Student: The target is a putative ArsR-family transcriptional regulator from Clostridiaceae: MKIVDIFKALADENRIKIIKMLACCDMCVCDICGNLNLSQPAVSHHLKILSDSGLLNTTRKGKWIYYSLNRETFNSLQNEIDILLTKPAECPYKKYDCECSGIFYDVVE

The starting minibinder is: SDSEVNIFTILVIAEALLKDTKEDQRKVFVEGVNTLKRLAKETDDPEEIKKLRRSVNILKAIMRILGLEVDESLDFN

Tutor: Every structure and binding verdict here comes from computation, not experiment.

Student: The first trial is T9G. Binder Thr9, in helix 1, rests against target Gln78. What happens without its side chain?

Tutor: The design scores about level with the start, which remains the parent, the design that further swaps build on. Gly9 makes no steady contact, and binder Asn6 and Ser55 lose their hydrogen bonds to Gln78, apparently at little cost.

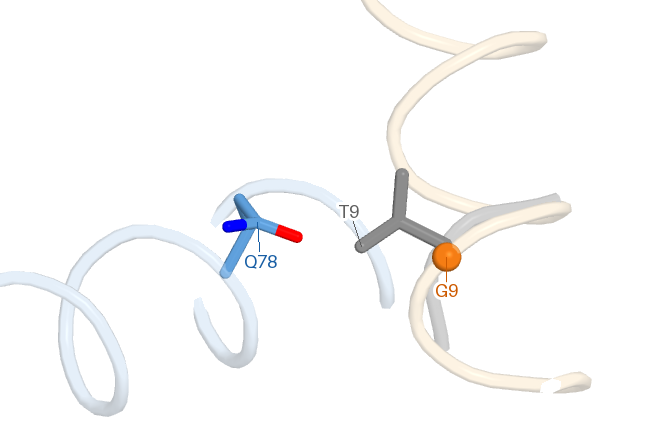
T9G beside target Gln78, with the old side chain gray, the new residue orange and the target blue. Only one of the repeated predictions is pictured each time, with dashes for its possible hydrogen bonds; the text follows the consensus of the predictions, so the two can differ.

Student: What about I13N/A61L? Binder Ile13 touches target Phe7, and Ala61, in helix 3, touches target Leu85.

Tutor: The pair is predicted to bind far worse, with no reliable placement on the target. A polar amide may suit Phe7 poorly, or leucine may crowd its neighbours; the effects can't be separated.

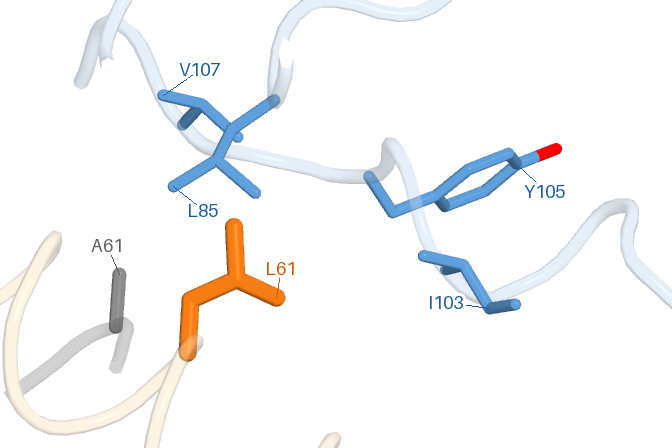
A61L near target Leu85, Ile103, Tyr105 and Val107.

Student: In I10F/R54N, binder Ile10 starts against target Phe74, Leu77 and Gln78, while Arg54, in helix 3, hydrogen-bonds to target Asn79 and forms a salt bridge with Asp82.

Tutor: This underperforms in silico, and its pose is uncertain. Phenylalanine may be too bulky for that patch, and neutral asparagine cannot replace the salt bridge.

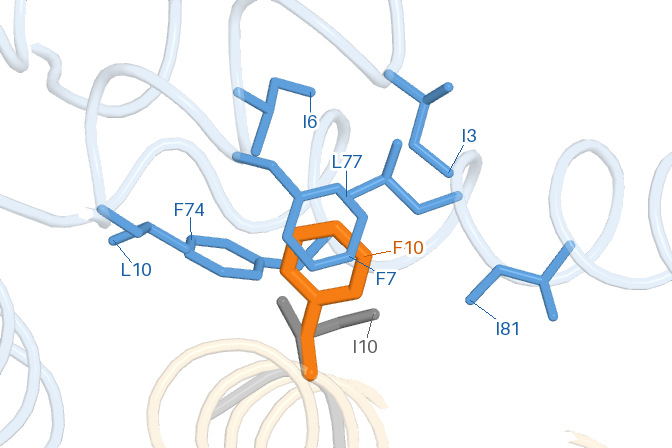
I10F among target Phe7, Leu10, Phe74, Leu77 and Ile81.

Student: And D2N/N6S/L11H, all in helix 1? Binder Asp2 grazes target Asn75, Asn6 hydrogen-bonds to target Asn75 and Gln78, and Leu11 lies against target Ile19 and Lys20.

Tutor: It scores far below the parent. No dependable contacts emerge, though polar histidine beside hydrophobic Ile19 is one plausible cause.

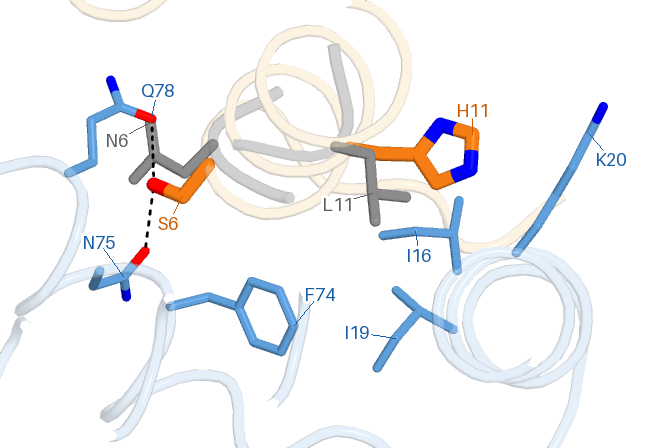
N6S and L11H with target Ile19, Lys20, Asn75 and Gln78.

Student: N6P alone replaces that same asparagine, the partner of target Asn75 and Gln78. How does it fare?

Tutor: The modelled interaction gets stronger, and this becomes the parent. Pro6 lies against target Phe74, Asn75 and Gln78, and binder Thr9 gains a hydrogen bond to Gln78. Proline is often tolerated near the start of a helix, and its nonpolar ring probably suits Phe74.

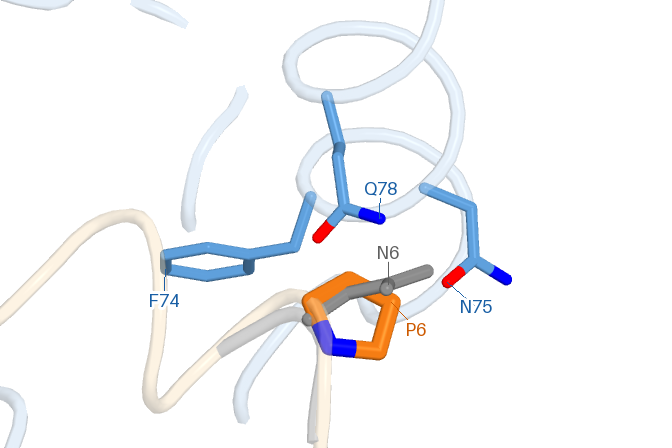
N6P beside target Phe74, Asn75 and Gln78.

Student: Next is E4Q/I10Y/R54F. Binder Glu4 pairs with target Arg71, Ile10 touches target Phe74 and Leu77, and Arg54 engages target Asn79 and Asp82.

Tutor: Predicted binding is far worse, and the binder finds no trustworthy position. The swaps remove the charges behind both salt bridges and put a large, polar-tipped ring at a hydrophobic site. Any of these could matter.

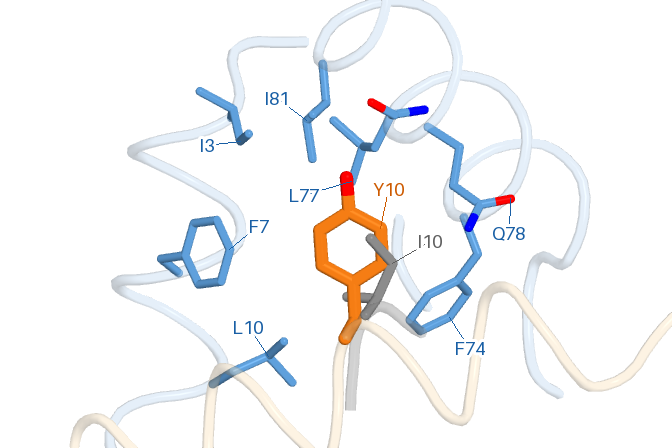
I10Y among target Phe7, Phe74, Leu77 and Gln78.

Student: How about L11I/E15F/I58V? Binder Leu11 touches target Ile19, Glu15 forms a salt bridge with target Lys20, and Ile58, in helix 3, meets target Gln78, Asp82 and Leu85.

Tutor: It underperforms heavily in silico, leaving the pose unresolved. Losing the charge opposite Lys20 could hurt, as could reshaping or shortening the two aliphatic side chains.

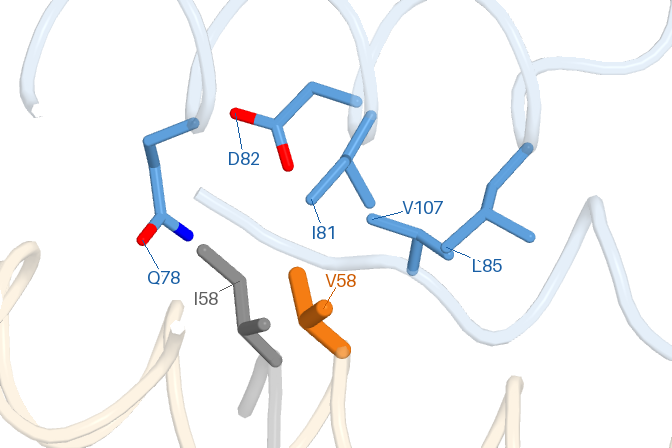
I58V near target Gln78, Ile81, Asp82 and Leu85.

Student: Binder Ile7, in helix 1, sits against target Leu69, Arg71 and Phe74. What does I7Y do?

Tutor: It scores below the parent. Tyr7 keeps Leu69 and Phe74 but loses Arg71. The larger ring gains no new partner and may fit awkwardly.

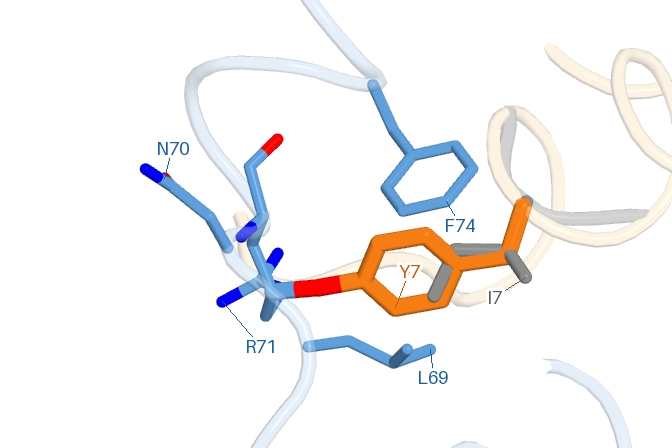
I7Y beside target Leu69, Arg71 and Phe74.

Student: And I7V, replacing the same isoleucine at that patch?

Tutor: That is predicted to bind better and is carried forward. Val7 also touches target Leu69 and Phe74 without Arg71, so losing Arg71 hardly explains tyrosine's result. The site seems to prefer a compact hydrophobic group.

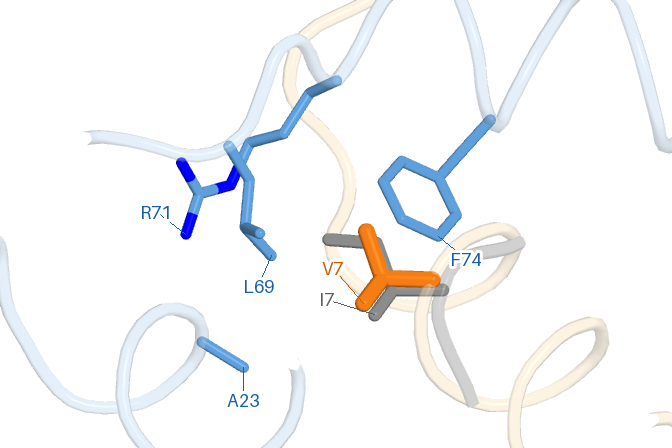
I7V with target Ala23, Leu69, Arg71 and Phe74.

Student: P6M/I10V changes binder Pro6, against target Phe74, Asn75 and Gln78, and Ile10, against target Phe74, Leu77 and Gln78. The result?

Tutor: The modelled interaction gets much weaker. Met6 retains only Gln78, Val10 trades Gln78 for target Phe7, and binder Thr9 and Arg54 lose hydrogen bonds. Poorer coverage of Phe74 may contribute, but neither swap is isolated.

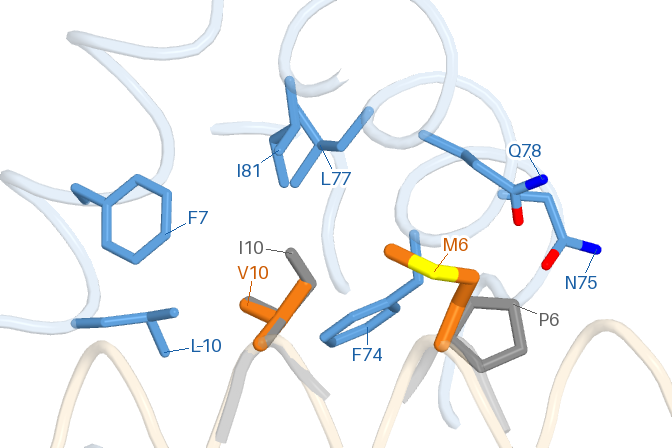
P6M/I10V with target Phe7, Phe74, Asn75, Leu77 and Gln78.

Student: What about V7R, where the binder's valine touches target Leu69 and Phe74?

Tutor: It scores far below the parent. Arg7 keeps both and reaches target Ala23, but brings its positive charge close to target Arg71, so repulsion is a likely cause. Binder Ile58 and Ala61 also lose touch with target Leu85.

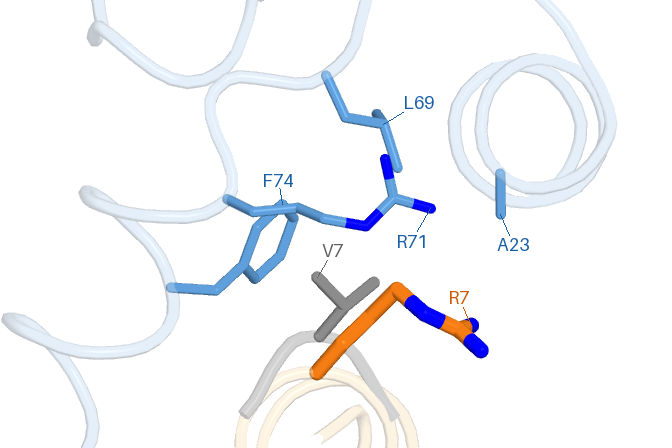
V7R near target Ala23, Leu69, Arg71 and Phe74.

Student: R54K replaces the binder arginine that bonds to target Asn79 and Asp82. Does that matter?

Tutor: Predicted binding is about unchanged, so the parent stays. Lys54 keeps the Asp82 salt bridge without the Asn79 hydrogen bond, suggesting that the charge matters more.

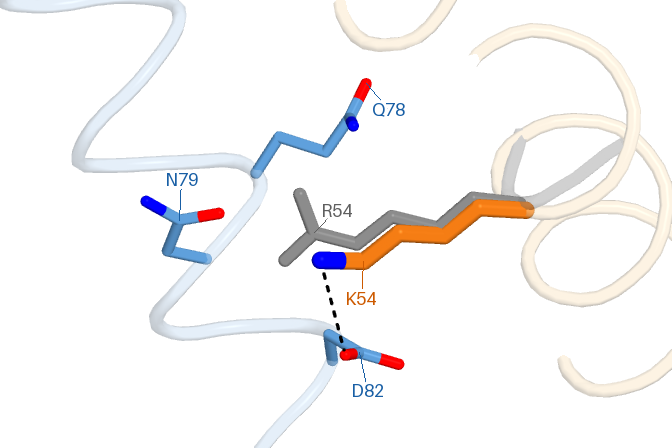
R54K beside target Gln78, Asn79 and Asp82.

Student: V7L returns to the binder valine against target Leu69 and Phe74. How does leucine compare?

Tutor: It underperforms in silico. Leu7 has the same partners, but binder Leu18 loses target Ile16, and binder Ile62 loses target Leu85. The longer side chain may shift how the binder sits.

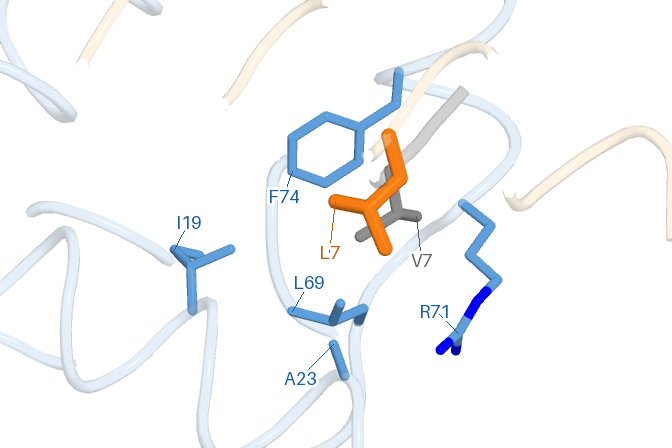
V7L among target Ile19, Ala23, Leu69 and Phe74.

Student: And V7T/L39I/S55T? Binder Val7 meets target Leu69 and Phe74, Leu39 in helix 2 has no lasting target contact, and Ser55 in helix 3 hydrogen-bonds to target Gln78.

Tutor: This is predicted to bind far worse. Thr55 keeps the hydrogen bond and Ile39 stays off the interface, but Thr7 loses Leu69. Threonine has valine's shape with a hydroxyl replacing a methyl, so polarity is a suspect, though the other swaps may contribute.

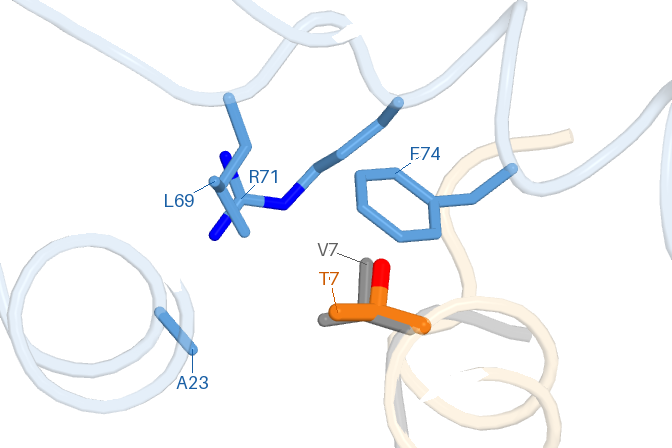
V7T beside target Leu69, Arg71 and Phe74.

Student: F8I/R54K changes binder Phe8, in helix 1 with no steady target partner, along with Arg54, opposite target Asn79 and Asp82. What follows?

Tutor: It scores above the parent and replaces it. Lys54 bonds to both target residues, while Ile8 stays out of contact. Target Ile16 now meets binder Leu11 instead of Leu18, and binder Ser55 loses its hydrogen bond. Since R54K alone is neutral, F8I or the combination probably helps, perhaps by adjusting how helix 1 sits.

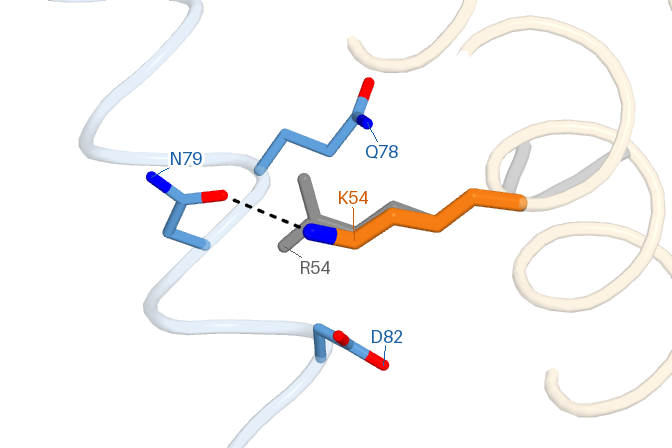
R54K with target Gln78, Asn79 and Asp82.

Student: V12A/E48L/E69P alters the binder's helix 1, helix 3 and a loop, respectively. None of the old residues consistently touches the target.

Tutor: The modelled interaction gets stronger, and all three are kept. The new residues make no steady contact either, but binder Ser3 regains target Arg71, Glu15 touches target Ile16, and Ser55 again hydrogen-bonds to target Gln78. The effect looks indirect, and the contacts don't reveal which swap is responsible.

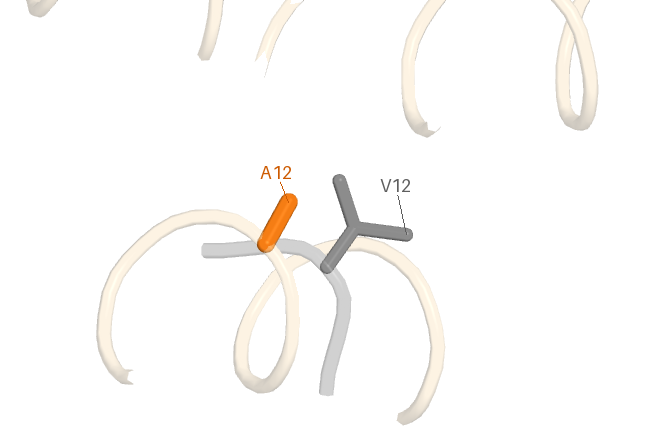
V12A, with no target residue close enough to draw.

Student: What about K54L/A61L? Binder Lys54 forms a salt bridge with target Asp82, and Ala61 only brushes target Leu85.

Tutor: The pair scores below the parent. Leu54 touches Asp82 without pairing its charge, and Leu61 meets Leu85 while binder Ile58 loses it. Either the missing salt bridge or competition for Leu85 could explain this.

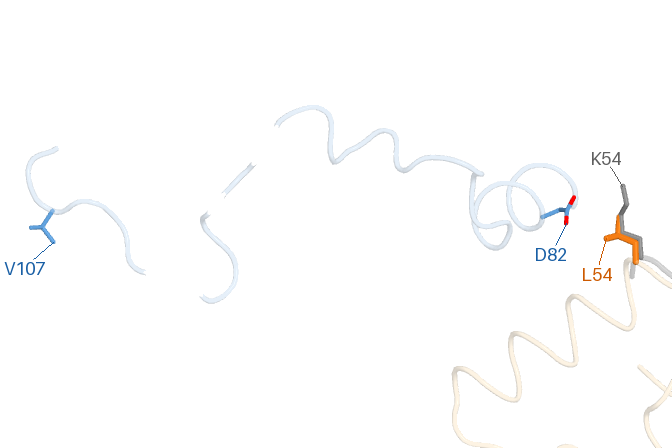
K54L near target Asp82 and Val107.

Student: Which design comes out best overall?

Tutor: The one carrying N6P/I7V/F8I/V12A/E48L/R54K/E69P. It has a confidently modelled interface and is predicted to bind far better than the start: SDSEVPVITILAIAEALLKDTKEDQRKVFVEGVNTLKRLAKETDDPELIKKLRKSVNILKAIMRILGLPVDESLDFN

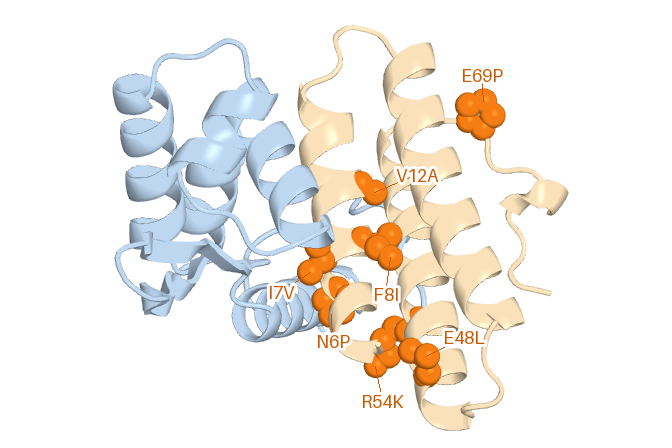
The final complex, with the target pale blue, the binder pale orange and side chains that differ from the start as orange spheres.

Student: So what does this target want from a binder?

Tutor: The predictions favor a largely hydrophobic face on helix 1. Binder Pro6, Val7 and Ile10 surround target Phe74, with Val7 also covering target Leu69. Further along, binder Leu11, Ile13, Ala14 and Leu18 meet target Ile19, Phe7, Leu10 and Ala11, respectively. From helix 3, Ile58 and Ile62 cover target Leu85.

Around these, the models favor complementary charges: binder Glu15 opposite target Lys20, and lysine or arginine at 54 opposite target Asp82. Binder Thr9 and Ser55 hydrogen-bond to target Gln78, though such bonds seem less essential.

The clearest preference is for a small, nonpolar residue at binder position 7, avoiding bulk and especially positive charge near target Arg71. Combined swaps argue more tentatively against aromatic rings at 10, polar residues at 7, 11 or 13, leucine at 61, and removing the charges at 15 or 54.